# Redesigning an antibody Fv against a bacteriocin immunity protein

The target is a bacteriocin immunity protein from Schleiferilactobacillus.

Target sequence: MSKPSITEQTQALFSDMYTILGPEFPKIRGFLLQAYKDLDRNAPQVIIARLTNTIYQESLGKRPAYPQQFEDDLAALGRLMTSNGYGYVLGYDWRNRYY

Starting Fv, numbered sequentially along each chain: VH: EVQLVESGGGLIQPGGSLRLSCAASGLTISKSGMSWVRQAPGKGLEWVSVINSGGSTYYADSVKGRFTISRDNSKNTLYLQMNSLRAEDTAVYYCARLRSSGQSWGQGTLVTVSS VL: DIQMTQSPSSLSASVGDRVTITCQASQDIVKFLNWYQQKPGKAPKLLIYDSSKLKTGVPSRFSGSGSGTDFTFTISSLQPEDIATYYCQQLFIYTLTFGQGTRLEIK

Here is the predicted structure of the unmutated complex.
């Protein structure tokens, strides 16, 4: 039985989210690509929070109709954070985002 | 459990038309990118087309202008309309969901384009 | 479009050998690359996603590495059931192109 690291699990989720989205979501795809690259040199909990804050900000008002698999992966990122004791990081510093 | 079942393959003469179907269960086609991939006998895999969740479509250069990917969300079915068929279109055609970690492939349906 | 070039096109090896297949992308695809195994008459089977991540249930003798344009797929100790054709595929852009394939045979 293999148990991937938080970073490895995050990479898999970001990659899946990136490939699920089509060109109709160019901003979110761009943020995902940058977040994926940032995982090489940064703690995953910081990058997850940055990405999720960014998606939250892009979804203010009317939430776009994201694919269900994207929403499932986004929820999985939240669970990855909470199950590793990083739930307090999510949504805490709105300035931690991509723009 | 995800199942993808292709149908509509057969023998057709050059210049003819054929429509392939892919009936899906265990996933909702309208909420995922869906692709057609083909494989000529004895040859490698060739990606043919994708329709993404937003309905935008993309094609390989080899089929652009002749093939049209579409879906019927009420029937949860993916289609490939193939027009102006050529001998080099002879292949097994697979429908697939080509996610990086959550893939599904059909069994394939054979299209033979021959005089 | 992004061209994916595999090397070699075919390969013969003995049971127990280490087998290496390479894939080169015509442009930077980060790590958005899959490796597939295909046996005659069957649909392709995903082995490795995101360049290096092993799909659940795939034997640990299979591995992948690389980023950018140069990628490597390795079988650490070839088994008889590994006879197949292997494909890489880029998932960086929507034209989800495959490499031309590598046919692997036992000597």
């Amino acid at each position: 039985m293999s148990k991937p690291s938080i970073t490895e699990q995050t990479q898999a989720l970001f990659s899946d989210m990136y490939t699920i989205l089509g060109p109709e979501f160019p901003k979110i795809r761009g943020f995902l690509l940058q977040a994926y690259k940032d995982l090489d040199r940064n703690a995953p909990q910081v990058i997850i929070a940055r990405l999720t804050n960014t998606i939250y900000q892009e979804s203010l008002g009317k939430r776009p109709a994201y694919p269900q698999q994207f929403e499932d992966d986004l929820a999985a990122l939240g669970r990855l954070m909470t199950s590793n004791g990083y739930g307090y990081v999510l949504g805490y510093d709105w300035r931690n985002r991509y723009y | 459990e995800v199942q993808l079942v292709e149908s509509g393959g057969g023998l057709i003469q050059p210049g003819g038309s054929l429509r392939l179907s892919c009936a899906a269960s265990g996933l909702t086609i309208s909420k995922s990118g869906m692709s057609w991939v083909r494989q000529a006998p004895g040859k490698g895999l060739e990606w043919v087309s994708v329709i993404n969740s937003g309905g935008s479509t993309y094609y390989a250069d080899s089929v652009k202008g002749r093939f049209t990917i579409s879906r019927d969300n009420s029937k949860n079915t993916l289609y490939l309309q193939m027009n102006s068929l050529r001998a080099e279109d002879t292949a097994v055609y697979y429908c697939a969901r080509l996610r990086s970690s959550g893939q599904s492939w059909g069994q394939g349906t054979l299209v033979t384009v021959s005089s | 479009d992004i061209q994916m070039t595999q090397s070699p096109s075919s390969l013969s090896a003995s049971v127990g050998d280490r087998v290496t297949i390479t894939c080169q992308a015509s442009q930077d695809i980060v790590k958005f690359l899959n490796w597939y195994q295909q046996k005659p008459g069957k649909a392709p089977k995903l082995l490795i996603y995101d360049s290096s991540k092993l799909k659940t249930g795939v034997p640990s003798r299979f591995s992948g590495s690389g980023s950018g344009t140069d990628f490597t797929f390795t079988i650490s100790s070839l088994q008889p059931e590994d006879i197949a054709t292997y494909y890489c595929q880029q998932l960086f852009i929507y034209t989800l192109t495959f490499g031309q394939g590598t046919r692997l045979e036992i000597k």

All structures and binding outcomes here are predictions, with no experimental measurements behind them.

## Round 1: L:D50I and L:Y94W

Binder residues carry H: (heavy) or L: (light), and target residues have no prefix. L:D50, in CDR-L2, hydrogen-bonds to S15. L:Y94, in CDR-L3, lies against G22, P23 and R29 and hydrogen-bonds to R29.

With L:D50I and L:Y94W, the predicted hold on the target is far looser. No reliable pose emerges. Both mutations remove a hydrogen-bonding oxygen, but either could be responsible, and the starting design remains the template.

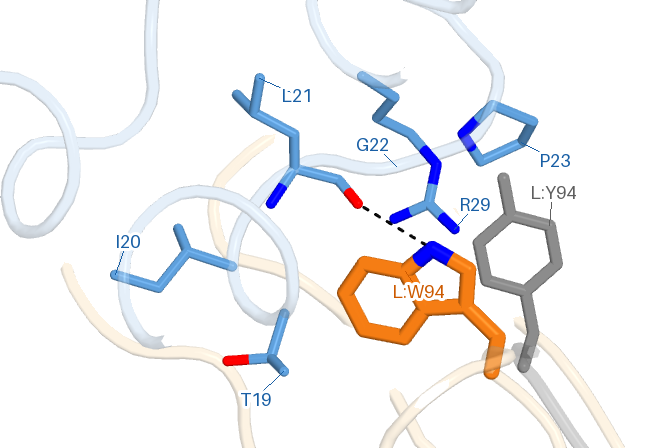
L:Y94W near G22, P23 and R29, with the old side chain gray, the new one orange and target residues blue. These views use one predicted model apiece and draw its polar contacts as dashes; some don't hold up in repeat predictions, and the text doesn't count them.

## Round 2: H:S100D and H:S101P

In CDR-H3, the H:S100 backbone hydrogen-bonds to T19, while H:S101 only grazes D16.

The pair is predicted to be highly unfavorable, and the complex cannot be placed with confidence. Aspartate may be repelled by D16, and proline may restrict the loop. We keep neither.

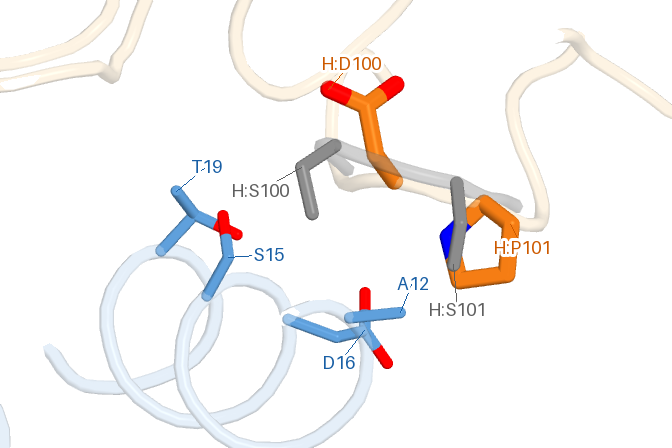
H:S100D and H:S101P laid onto the template's pose, near D16 and T19.

## Round 3: L:L91Y and L:Y94P

L:L91 rests on T19, and L:Y94 spans G22, P23 and R29.

Modelled binding is severely impaired, with no dependable pose. Tyrosine could crowd T19, while proline gives up the aromatic face at L:94. The template stays.

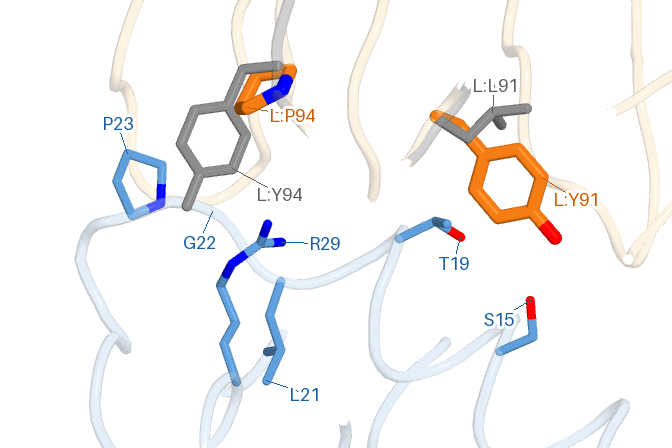
L:L91Y and L:Y94P laid onto the template's pose, near T19, P23 and R29.

## Round 4: H:G54D and L:F92L

H:G54, in CDR-H2, just brushes E24. L:F92 packs against Y18 and L33, and its backbone hydrogen-bonds to Y18.

The computed grip is much looser, and the pose is uncertain. A carboxylate beside E24 is one suspect and a smaller hydrophobe at L:92 another. Both are dropped.

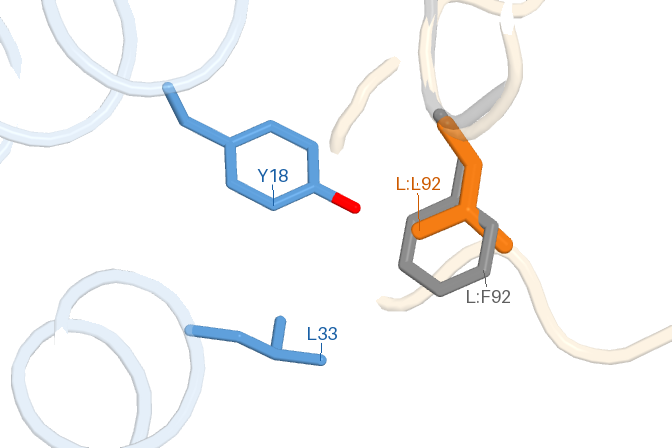
L:F92L laid onto the template's pose, beside Y18 and L33.

## Round 5: L:K31F and L:F92Q

L:K31, in CDR-L1, leans on Y36, and L:F92 covers Y18 and L33.

The prediction is unfavorable, though less drastically so. Again there is no trustworthy pose. A polar glutamine seems a poor cover for that hydrophobic patch, but L:K31F may contribute, and neither is retained.

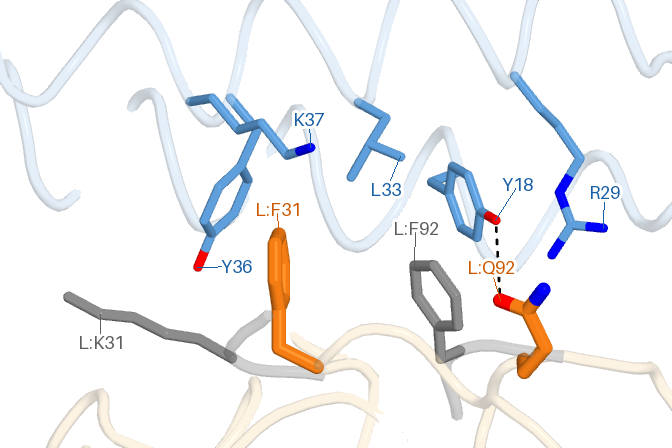
L:K31F and L:F92Q near Y18, L33 and Y36.

## Round 6: H:S100G and L:L91F

Both original residues meet T19, H:S100 through a backbone hydrogen bond and L:L91 through packing.

Predicted binding is badly impaired, and no pose is convincing. Glycine could loosen the loop, or phenylalanine could be too bulky against the helix. The template is unchanged.

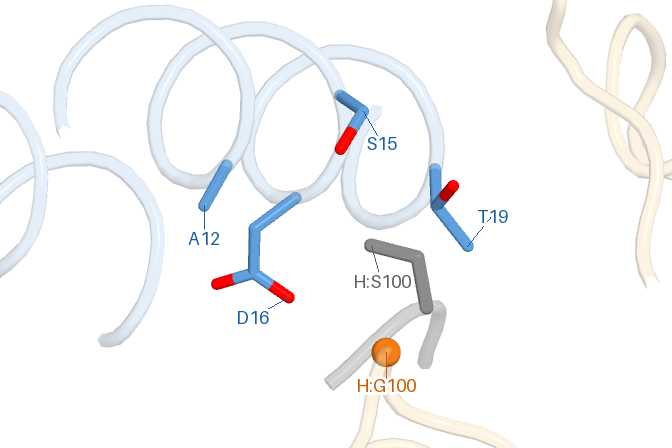
H:S100G near S15, D16 and T19.

## Round 7: H:S100G

Now H:S100G is tested alone, at the residue whose backbone bonds to T19.

The modelled hold is far tighter, and this becomes the template. Glycine keeps the T19 bond, which needs no side chain. H:K31 gains a backbone-to-backbone hydrogen bond with Q68, H:R97 reaches Q69, and H:R99 picks up T19 while losing its D16 salt bridge and Q69 packing.

Removing the serine probably lets CDR-H3 settle more comfortably against the helix. The comparison also implicates L:L91F in round 6.

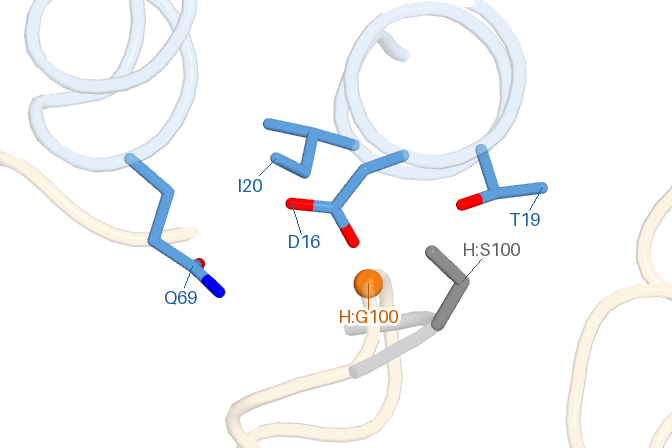
H:S100G near D16, T19 and I20, with the old binder laid onto the new pose.

## Round 8: H:G54E

H:G54E adds a long acidic side chain where glycine barely reaches E24.

It is computed to be strongly unfavorable, leaving no credible pose, and is discarded. As with the earlier aspartate, charge repulsion is plausible, though any side chain might strain this turn.

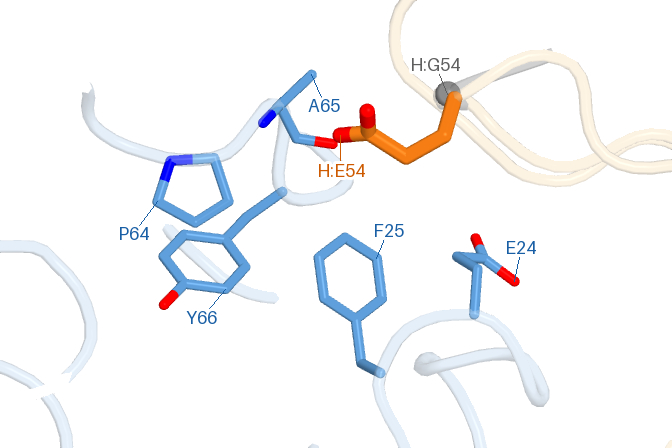
H:G54E laid onto the template's pose, near E24, F25 and Y66.

## Round 9: H:N52H and L:F92L

H:N52, in CDR-H2, packs against E24 and hydrogen-bonds to it. L:F92 contacts Y18 and L33, with backbone bonds to Y18 and R29.

Predicted binding is essentially unaltered, so the template stands. Histidine trades E24 for G22 and P23. Leucine keeps Y18 and the backbone bonds but loses L33. Elsewhere, H:S56 gains P23 and L:Y94 bonds to R29, while CDR-H3 loses contacts with Q69 and D16.

Gains and losses may cancel. Leucine is tolerated in this setting, which shifts suspicion for round 4 toward H:G54D.

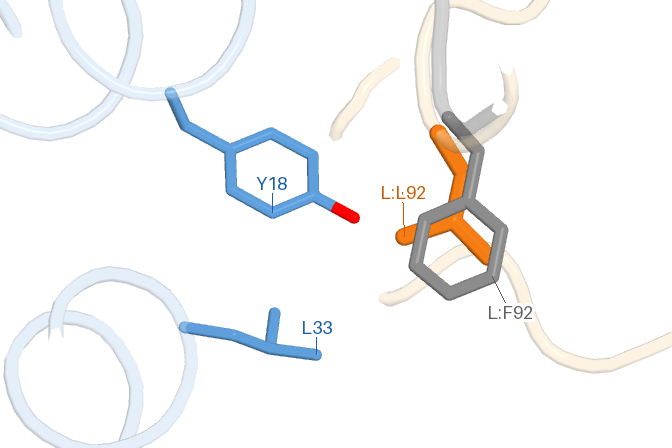
L:F92L beside Y18 and L33.

## Round 10: L:K53T and L:F92A

L:K53, in CDR-L2, lies along Q11 and A12, while L:F92 sits on Y18 and L33.

The expected hold is far looser, with no well-defined pose. Both side chains get shorter, and alanine would probably leave Y18 uncovered, but the effects cannot be separated. Neither goes forward.

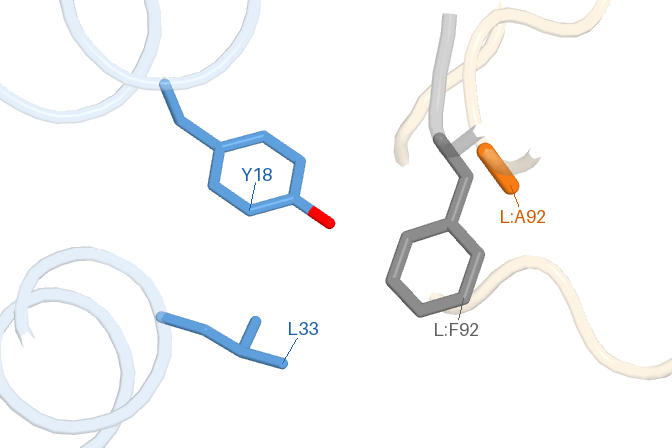
L:F92A laid onto the template's pose, beside Y18 and L33.

## Round 11: H:S101N

In the current template, H:S101 hydrogen-bonds to D16 through both backbone and side chain.

Asparagine here is predicted to be very unfavorable and is set aside. It makes no steady target contact, and H:N52 loses E24 while H:R97 loses Q69. The larger amide likely cannot reproduce serine's close fit to D16, and the disturbance appears to spread across the heavy chain.

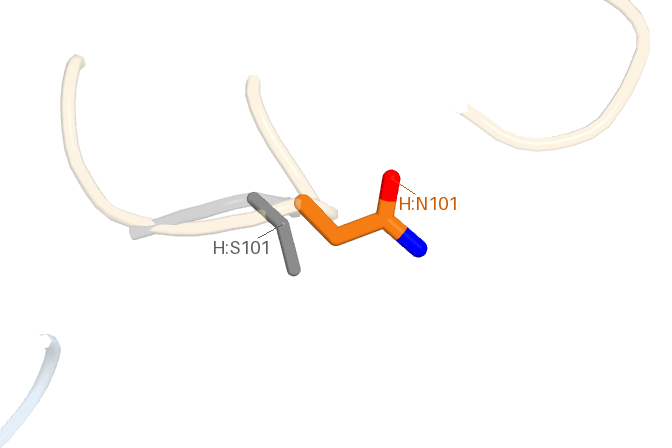
H:S101N with the old binder laid onto the new pose, and no target residue close enough to draw.

## Round 12: H:N52Y and L:D50P

H:N52 touches and hydrogen-bonds to E24. L:D50 sits against S15 and hydrogen-bonds to both S15 and Y36.

Modelled binding improves greatly, and the pair joins H:S100G in the template. Tyrosine lies across L21, G22 and P23, and proline packs against S15 and Y36. H:S56 takes over hydrogen bonding to E24 and also touches P23. CDR-H3 gives up contacts with T19 and a backbone bond to Q69.

Both mutations exchange hydrogen bonds for packing. An aromatic ring should suit the exposed glycine-proline surface, and proline avoids partly burying a charge, but neither can be credited alone.

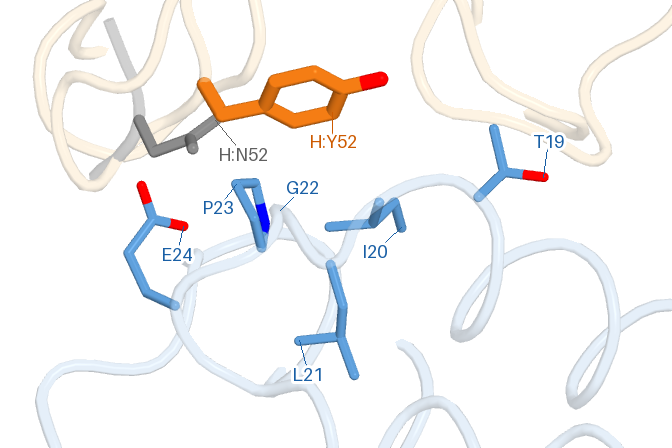
H:N52Y beside L21, G22, P23 and E24.

## Round 13: H:L98I

H:L98, in CDR-H3, makes only glancing contact with T19.

With isoleucine, the predicted hold is neither appreciably tighter nor looser, so leucine stays. The residue now makes a backbone hydrogen bond to Q69. Its side chain apparently contributes little directly, which would explain the tolerance for an isomer.

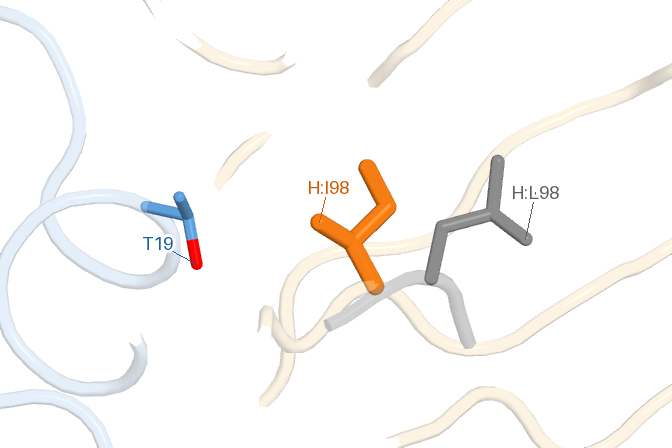
H:L98I near T19.

## Round 14: H:G54E and L:K53R

The H:G54 backbone now hydrogen-bonds to E24, and L:K53 rests on A12.

The combination is computed to be unfavorable and is not adopted. Arginine keeps the A12 contact, while glutamate presses against E24 without the backbone bond. H:S53 bonds to E24 but leaves P67, H:Y52 loses L21, and H:S56 loses P23. H:R99 bonds to the T19 backbone but also approaches the like-charged R29. The losses cluster in CDR-H2, suggesting that the glutamate is at fault.

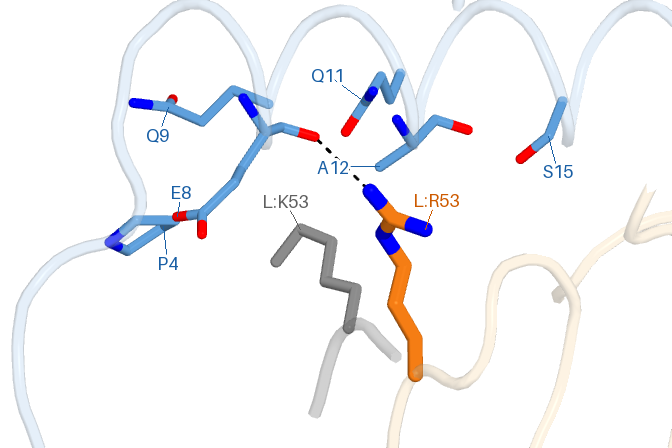
L:K53R near E8, Q11 and A12.

## Round 15: H:G54E

H:G54E is tried alone on this template, again replacing the glycine whose backbone bonds to E24.

Predicted binding is heavily impaired, and glycine stays. Glutamate packs against P23 and E24, bringing two negative charges together. Its own backbone bond to E24 disappears, as do that of H:S56, the H:Y52 contact with L21 and the H:K31 bond to Q68.

Repulsion or crowding would fit every acidic variant tried here. L:K53R may have softened the penalty in round 14, though its A12 contact does not explain how.

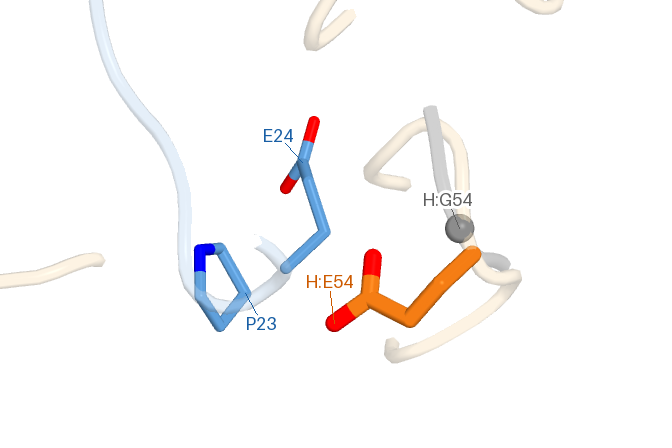
H:G54E beside P23 and E24, with the old binder laid onto the new pose.

## What this target wants from a binder

The best design comes from round 12 and carries H:N52Y, H:S100G and L:D50P. It is predicted to bind far better than the start, with a confidently modelled interface.

Final sequence: VH: EVQLVESGGGLIQPGGSLRLSCAASGLTISKSGMSWVRQAPGKGLEWVSVIYSGGSTYYADSVKGRFTISRDNSKNTLYLQMNSLRAEDTAVYYCARLRGSGQSWGQGTLVTVSS VL: DIQMTQSPSSLSASVGDRVTITCQASQDIVKFLNWYQQKPGKAPKLLIYPSSKLKTGVPSRFSGSGSGTDFTFTISSLQPEDIATYYCQQLFIYTLTFGQGTRLEIK

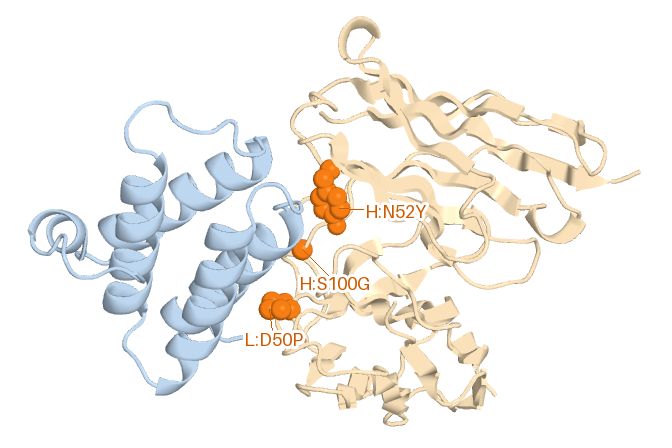
The final complex, with the target pale blue, the binder pale orange and side chains that differ from the start as orange spheres.

On the helical face formed by S15, Y18, L33 and Y36, the predictions favor hydrophobic packing from L:F32, L:P50 and L:F92, with L:L91 against T19. Phenylalanine at L:91 is disfavored. Leucine can serve at L:92, whereas alanine and glutamine appear only in pairs predicted to bind worse.

Over the L21 to E24 loop, they favor aromatic cover from H:Y52, H:Y58 and L:Y94, with H:G54 and H:S56 hydrogen-bonding to E24. The gain from H:Y52 is shown only together with L:P50.

In CDR-H3, they favor small residues, H:G100 and H:S101, whose backbones bond to D16. Alongside them, H:R99 forms salt bridges with D16 and D73 in the final model, while H:K31, H:S32 and H:R97 engage Q68 and Q69.

The clearest things to avoid, by these predictions, are an acidic side chain at H:54, the larger asparagine at H:101 and aromatic bulk at L:91.